Researcher: The target is a DUF3368 domain-containing protein from bacteria, and the chain shown may be only one domain of it. The binder is a minibinder of 76 residues.
Target sequence: MKVVSNSSPLIILYKCGRLDLLQQLFGVVLIPEAVQQEVVHNTKDRQQSEAISRCDFIQIHPTPAQSFTFSHRIDRGEAEAILLSTLLKADYLLLDDKRAQK
Starting binder, the first parent sequence: MLEEARRRAKEALRELRRNPSEESADAAVLAYLRYRIAEAERYRLPNGTPVIQFPRVDRKLFDEFLDAVLEFRRRQ

The predicted pose of the binder on its target:
Amino acid sequence: MKVVSNSSPLIILYKCGRLDLLQQLFGVVLIPEAVQQEVVHNTKDRQQSEAISRCDFIQIHPTPAQSFTFSHRIDRGEAEAILLSTLLKADYLLLDDKRAQK
Amino acid sequence: MLEEARRRAKEALRELRRNPSEESADAAVLAYLRYRIAEAERYRLPNGTPVIQFPRVDRKLFDEFLDAVLEFRRRQ
Repeated sequence: MKVVSNSSPLIILYKCGRLDLLQQLFGVVLIPEAVQQEVVHNTKDRQQSEAISRCDFIQIHPTPAQSFTFSHRIDRGEAEAILLSTLLKADYLLLDDKRAQK
Repeated sequence: MLEEARRRAKEALRELRRNPSEESADAAVLAYLRYRIAEAERYRLPNGTPVIQFPRVDRKLFDEFLDAVLEFRRRQ
């Protein structure tokens, strides 16, 4: 099963103390590099960074950076998650619907 | 069924509020996720990929869920 996630689902499950549910429900969860930057490197919450980094079932998958720079000026984490889910034919995409785009 | 999954999530939230415990909190989180997964079968990207919309869809229930679970976690 291939599951791709944006940032918000990870942050919320971290706050609920249940990041482990991602492994229990989906096995492995893939995140694009932009999502890793947001939730691990560019956060001031060091406990969040450490907790997410310790999850062996959350794996970073590279995405073609030129596709985003060339085509769109939207939330980079969301755009990369959608692209990655499409390229990998993901079984699920975990997304926070921040935009009214359809 | 999506309506059944939503009902089970609401009941699990009610149970957490009535009988706070590690088990009721875990059950509430799991029931809410199962509800979101059930909705994903009806909400897909153009290429067919089901989207689990977490957390913003059904905003009132999400807010009640988050408040109850975080309140319990902080008291432990």
What does the site look like?

Modeller: Its core is greasy. The target's helices offer Pro9, Ile12, Leu13, Leu21, Leu25 and Phe26, and its strand offers Tyr92, Leu93 and Leu94. Charged target residues surround this: Lys15, Arg18, Asp91, Asp96 and Lys102. The starting binder meets the site with its second helix, the loop after it, and its third helix. In that loop, the backbones of Pro50 and Ile52 hydrogen-bond to the target's strand. Everything here, structures and binding outcomes alike, is a computer estimate that no experiment has tested.

Researcher: Trial 1 is in the loop. What verdict would you give Phe54 to Tyr for binding the target?

Modeller: Unfavourable; predicted binding goes down. The binder's Phe54 sits against the target's Pro9, Ile12 and Leu13, and its backbone hydrogen-bonds to Leu95. The model can't place Tyr54 reliably. The likely problem is the added hydroxyl, a polar group in greasy surroundings.

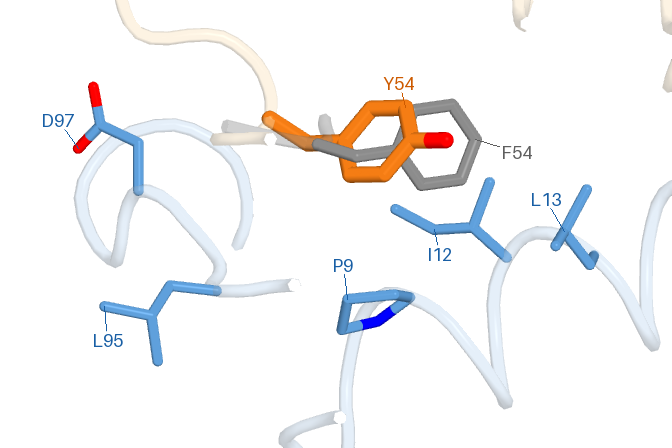
Phe54 to Tyr on the binder, old side chain gray and new one orange, with the target's Pro9, Ile12, Leu13, Leu95 and Asp97 in blue. Throughout, dashed lines are the polar contacts of just the one model drawn; the discussion ignores those that don't recur across predictions.

Researcher: For trial 2, imagine a version that differs from the parent sequence only by Leu33 to His, in the second helix. How would its predicted affinity compare?

Modeller: Much lower than the parent sequence's. The binder's Leu33 rests on the target's Leu21 and Leu25, whereas His33 gets no dependable position. Histidine is more polar than leucine, which probably suits two leucines poorly.

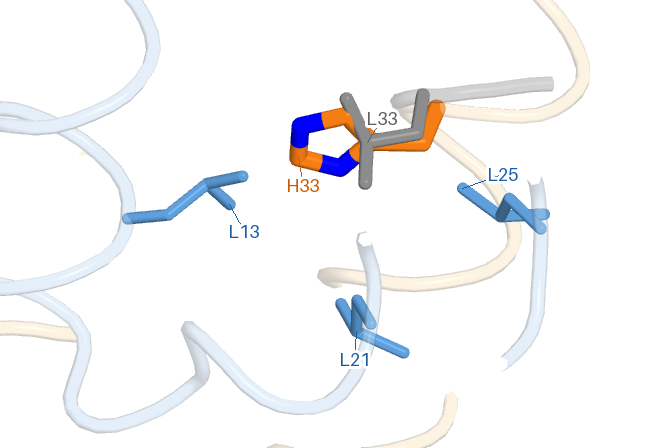
Leu33 to His on the binder, with the target's Leu13, Leu21 and Leu25.

Researcher: Trial 3 is Leu45 to Phe, at the start of the loop. Is that version a better binder than the parent sequence?

Modeller: No, it's predicted to be a poorer one. The binder's Leu45 touches the target's Ile82 and Leu93; Phe45 keeps Ile82 but loses Leu93. Nearby, the binder's Glu41 gains a hydrogen bond to the target's Tyr92, while Pro50 loses Asp91. The bulkier ring may simply fit less well, though the contact changes are mixed.

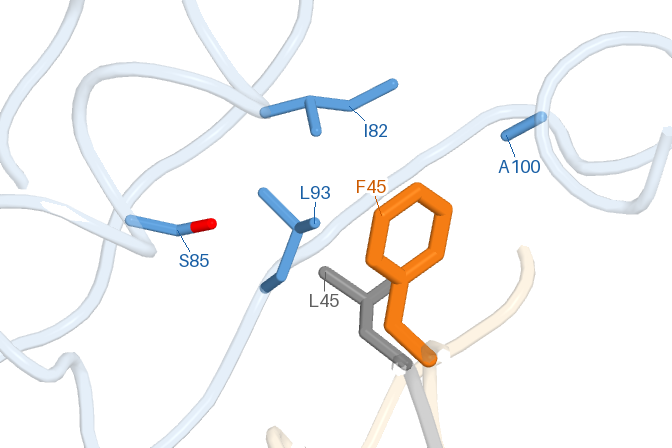
Leu45 to Phe on the binder, with the target's Ile82, Ser85, Leu93 and Ala100.

Researcher: Trial 4 stays in the loop. What is the expected effect of Pro50 to Trp on binding?

Modeller: It is expected to diminish binding, by a wide margin. The binder's Pro50 packs against the target's Asp91 and Tyr92, and its backbone pairs with Leu93. The pose of Trp50 is uncertain. Tryptophan is far larger than proline, so crowding beside the strand is a reasonable guess.

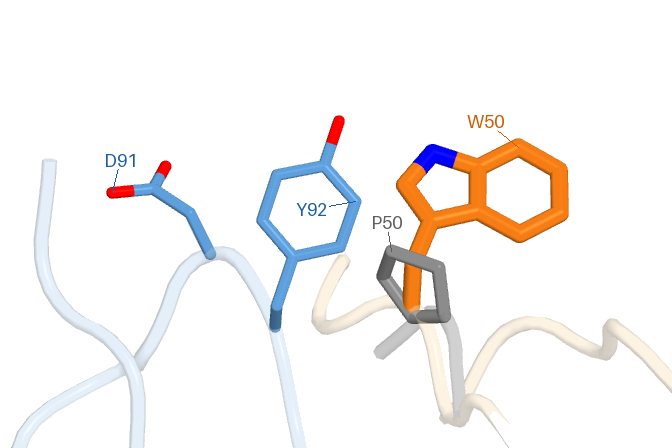
Pro50 to Trp on the binder, with the target's Asp91 and Tyr92.

Researcher: Trial 5 joins two swaps, Val29 to Met in the second helix and Ile52 to Trp in the loop. What verdict for binding?

Modeller: Unfavourable; predicted binding goes down. The binder's Val29 lies on the target's Arg18 and Leu21. Its Ile52 fills a space between Phe26, Tyr92 and Leu94, with backbone hydrogen bonds to Leu93 and Leu95. Neither new side chain is placed with confidence. Tryptophan's size could be a burden at 52, but the trial can't separate the two swaps.

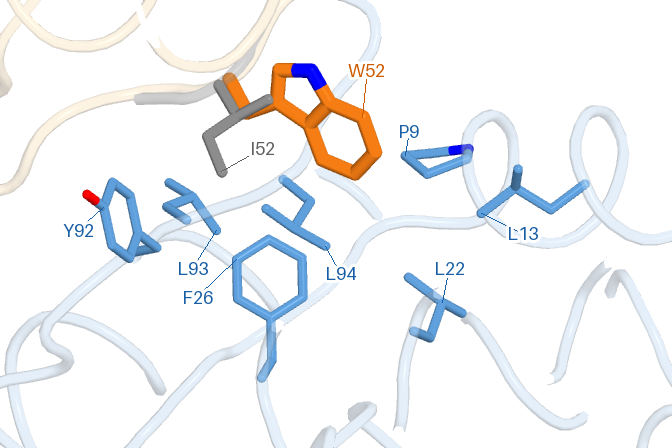
Ile52 to Trp on the binder, with the target's Pro9, Leu13, Leu22, Phe26, Tyr92, Leu93 and Leu94.

Researcher: For trial 6, imagine the parent sequence with Ile52 to Arg and, in the third helix, Phe65 to Leu. How would its predicted affinity compare?

Modeller: Far lower. The binder's Ile52 has the greasy contacts just described, while Phe65 only grazes the target's Cys16. Both replacements lack a trustworthy pose. A positive charge among Phe26, Tyr92 and Leu94 is a plausible cause, though Phe65 to Leu may contribute.

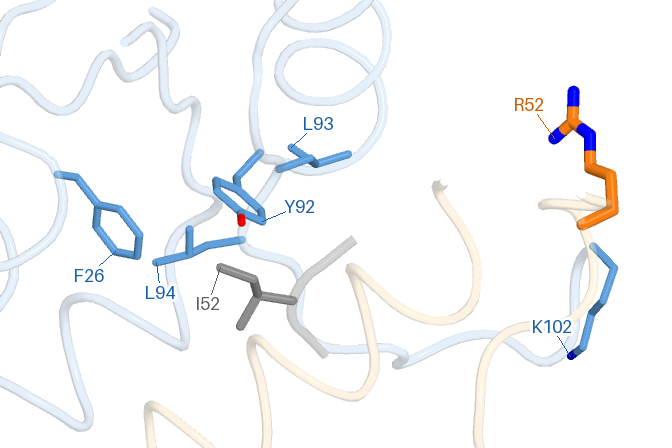
Ile52 to Arg on the binder, laid onto the earlier design's pose, with the target's Phe26, Tyr92, Leu93, Leu94 and Lys102.

Researcher: Trial 7 is Leu66 to Ala in the third helix. Is this the better binder?

Modeller: No, the prediction makes it poorer than the parent sequence. The binder's Leu66 has only a glancing contact with the target's Cys16, and Ala66 isn't modelled confidently. Alanine offers less greasy surface, but so slight a contact doesn't really explain the drop.

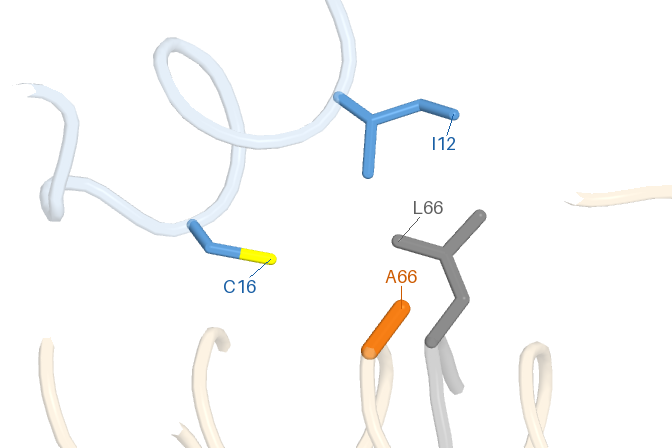
Leu66 to Ala on the binder, with the target's Ile12 and Cys16.

Researcher: Trial 8 combines Leu33 to Asp in the second helix with Phe62 to Glu in the third. What is the expected effect on binding?

Modeller: A large loss of binding is expected. The binder's Leu33 leans on the target's Leu21 and Leu25, and its Phe62 on Ile12. The model settles on no clear position for either acid. Negative charges facing greasy residues are the likely trouble, with the share of each unknown.

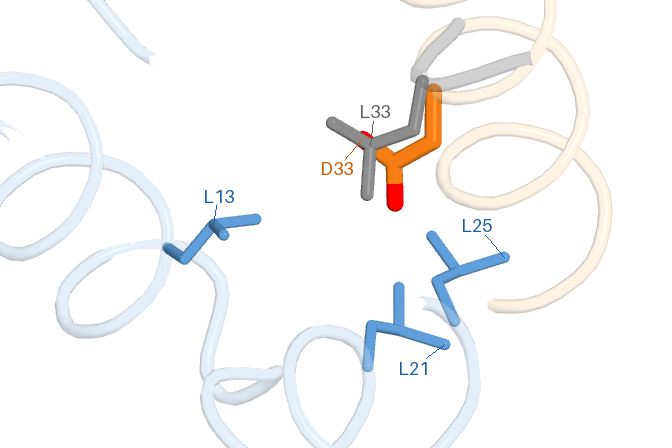
Leu33 to Asp on the binder, laid onto the earlier design's pose, with the target's Leu13, Leu21 and Leu25.

Researcher: Trial 9 pairs Leu33 to Met with Val57 to Gly, in the loop. What verdict now?

Modeller: Favourable; predicted binding goes up, and by a lot. Both swaps carry forward into a new parent sequence. The binder's Met33 keeps the target's Leu21 and Leu25 and adds Leu13 and Phe26. Position 57 has no steady target contact before or after. Elsewhere, the binder's Arg56 loses its salt bridge with the target's Asp96. Methionine's long, flexible, nonpolar side chain may help it reach more of the greasy patch, but the swaps weren't separated, so Gly57 could matter too.

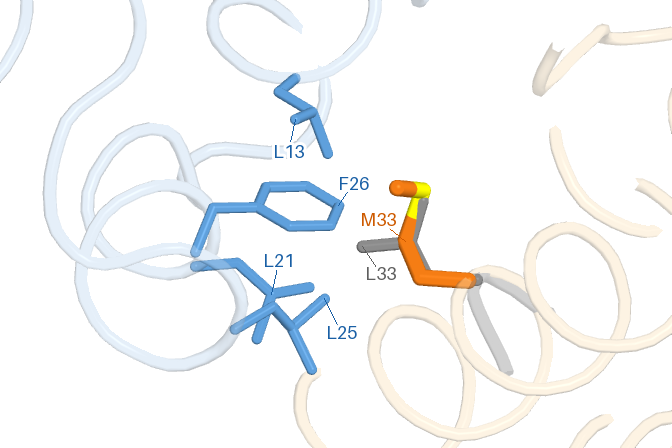
Leu33 to Met on the binder, with the target's Leu13, Leu21, Leu25 and Phe26.

Researcher: For trial 10, imagine that the new parent sequence changes only by Ile37 to Met, in the second helix. How would its predicted affinity compare?

Modeller: Comparable, roughly unchanged, so Ile37 stays. Either side chain touches the target's Leu25, Phe26 and Tyr92. Both are nonpolar and of similar bulk, which fits the flat result. The binder's Gln53 also gains contacts with the target's Leu95 and Asp96, without a predicted benefit overall.

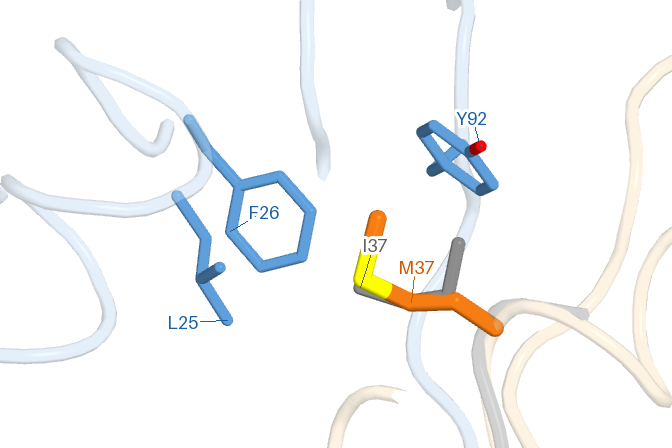
Ile37 to Met on the binder, with the target's Leu25, Phe26 and Tyr92.

Researcher: Trial 11 has Glu41 to Ala in the second helix and Leu70 to Ala in the third. Is it a better binder than the parent sequence?

Modeller: No, it's predicted to be poorer. The binder's Leu70 loses its contact with the target's Lys15, and Glu41 loses a faint touch on Tyr92. The binder's Met33 also drops Phe26, and its Ala40 drops Tyr92. Smaller side chains probably leave less contact, but the blame can't be divided.

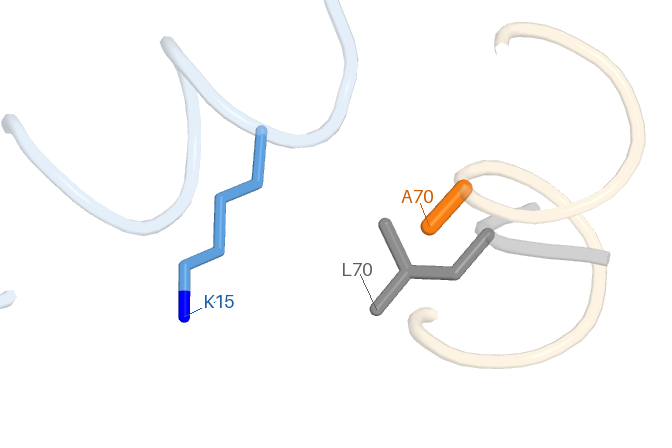
Leu70 to Ala on the binder, with the target's Lys15.

Researcher: Trial 12 is Leu30 to Arg alone, in the second helix. What is its expected effect on binding?

Modeller: It is expected to diminish binding. The binder's Arg30 still touches the target's Leu21 and gains a hydrogen bond to Gln24, but sits near Arg18. Two positive charges so close probably repel. The binder's Val29 also loses Cys16, and its Met33 loses Phe26.

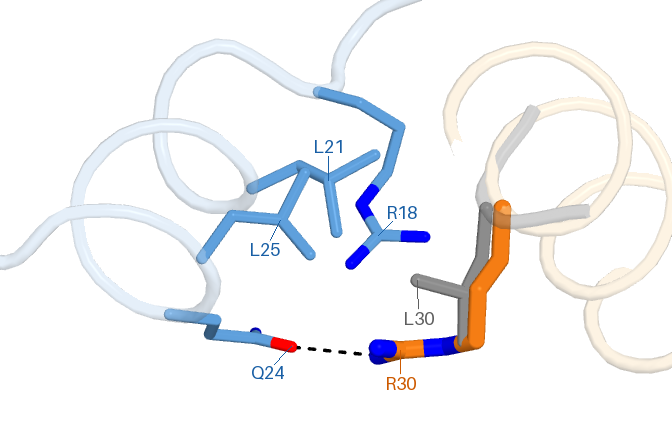
Leu30 to Arg on the binder, with the target's Arg18, Leu21, Gln24 and Leu25.

Researcher: Trial 13 has Leu30 to Arg again, now together with Phe62 to Tyr in the third helix. What verdict for binding?

Modeller: Favourable; predicted binding goes up, and both swaps join the parent sequence. The binder's Arg30 again bonds to the target's Gln24 near Arg18, this time without Leu21. Tyr62 keeps the contact with Ile12 that Phe62 had. Since Arg30 alone did worse, the predicted gain depends on Tyr62 being there, but Tyr62 alone is untested. The contacts don't show why the pair works.

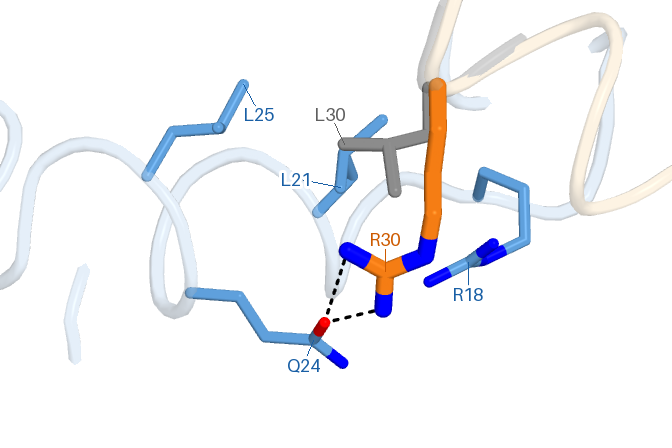
Leu30 to Arg on the binder, in the version that also has Tyr62, with the target's Arg18, Leu21, Gln24 and Leu25.

Researcher: For trial 14, imagine this parent sequence with Met33 to His and Tyr62 to His. How would its predicted affinity compare?

Modeller: Much lower. The binder's Met33 packs against the target's Leu13, Leu21 and Leu25, and its Tyr62 against Ile12. Neither histidine is placed dependably. Histidine's polarity again looks unsuited to the leucines around 33, though the contribution of 62 stays unknown.

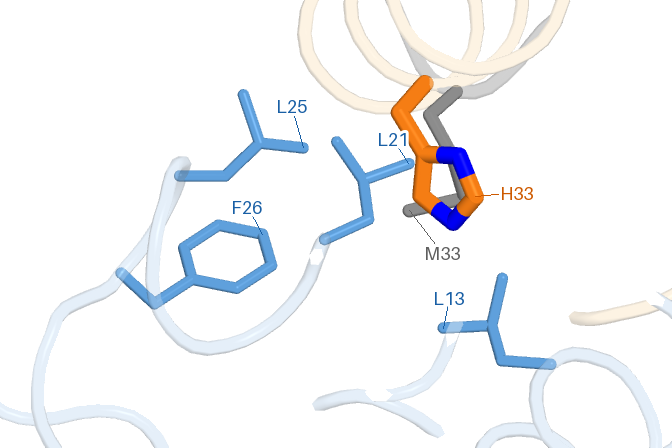
Met33 to His on the binder, with the target's Leu13, Leu21, Leu25 and Phe26.

Researcher: Trial 15 is Pro55 to Ala in the loop. Is that version the better binder?

Modeller: Yes, it's predicted to be better, and Ala55 is carried forward. The binder's Pro55 packs on the target's Asp97; Ala55 gives that up, and its backbone hydrogen-bonds to Asp96 instead. Proline's backbone is more restricted in hydrogen bonding than alanine's, which may be the reason.

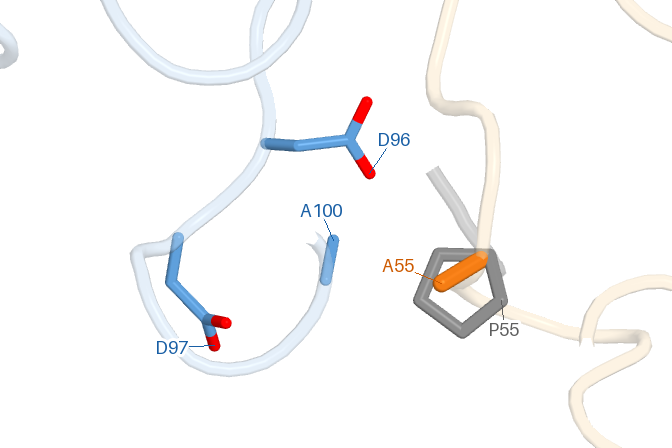
Pro55 to Ala on the binder, with the target's Asp96, Asp97 and Ala100.

Researcher: Trial 16 is Asp26 to Met, in the second helix. What is the expected effect on binding?

Modeller: No real effect is expected, so Asp26 stays. The binder's Met26 loses the salt bridge with the target's Arg18 but keeps the packing and the backbone hydrogen bond to it. That retained contact may offset the lost charge pairing.

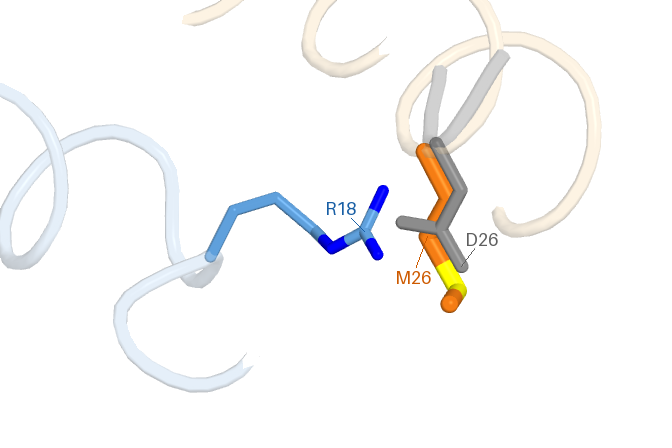
Asp26 to Met on the binder, with the target's Arg18.

Researcher: Trial 17 is Arg73 to Ile, near the end of the third helix. What verdict?

Modeller: Neutral; predicted binding is flat, and Arg73 stays. The binder's Ile73 still packs on the target's Cys16 but loses the side-chain hydrogen bond to that residue's backbone. Shedding a positive charge near Arg18 might compensate.

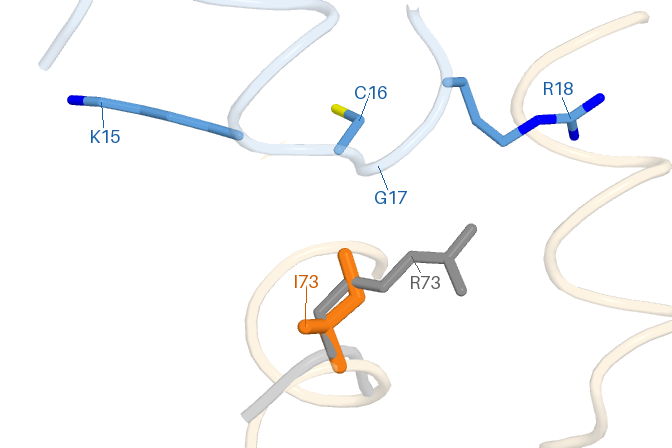
Arg73 to Ile on the binder, with the target's Lys15, Cys16, Gly17 and Arg18.

Researcher: Which design ends up best, and what does this target want from a binder?

Modeller: The best is the parent sequence from trial 15, with Arg30, Met33, Ala55, Gly57 and Tyr62. It is predicted to bind far better than the starting design.
Final binder: MLEEARRRAKEALRELRRNPSEESADAAVRAYMRYRIAEAERYRLPNGTPVIQFARGDRKLYDEFLDAVLEFRRRQ

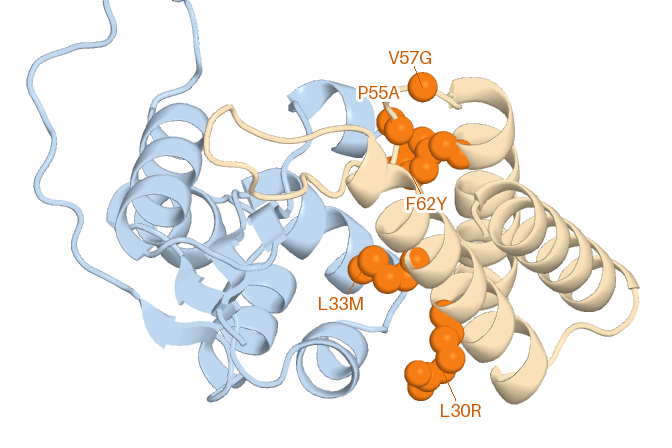
The whole final complex, target pale blue and binder pale orange, with the side chains that differ from the start as orange spheres.

Modeller: The predictions favor a nonpolar second helix against the target's Leu13, Leu21, Leu25 and Phe26. Position 33 wants leucine or, better in the version with Gly57, methionine; every version with histidine or aspartate there falls sharply. Position 37 accepts isoleucine or methionine alike. Arginine at 30 is favored only alongside Tyr62.

In the loop, they favor keeping Pro50 and Ile52, whose backbones pair with the target's strand. Tryptophan at 50 is costly, and versions with tryptophan or arginine at 52 also lose, though each of those carried a second swap. Leucine beats phenylalanine at 45, phenylalanine beats tyrosine at 54, and alanine beats proline at 55.

In the third helix, an aromatic residue suits 62, while versions with glutamate or histidine there do badly, always with position 33 changed too. Leucine is favored at 66 and probably at 70, where alanine was tried only together with Ala41. Positions 26 and 73, near the target's Arg18, look tolerant: losing a charge at either changes little. The main things to avoid are polar or charged side chains facing the greasy core, and oversized ones beside the strand.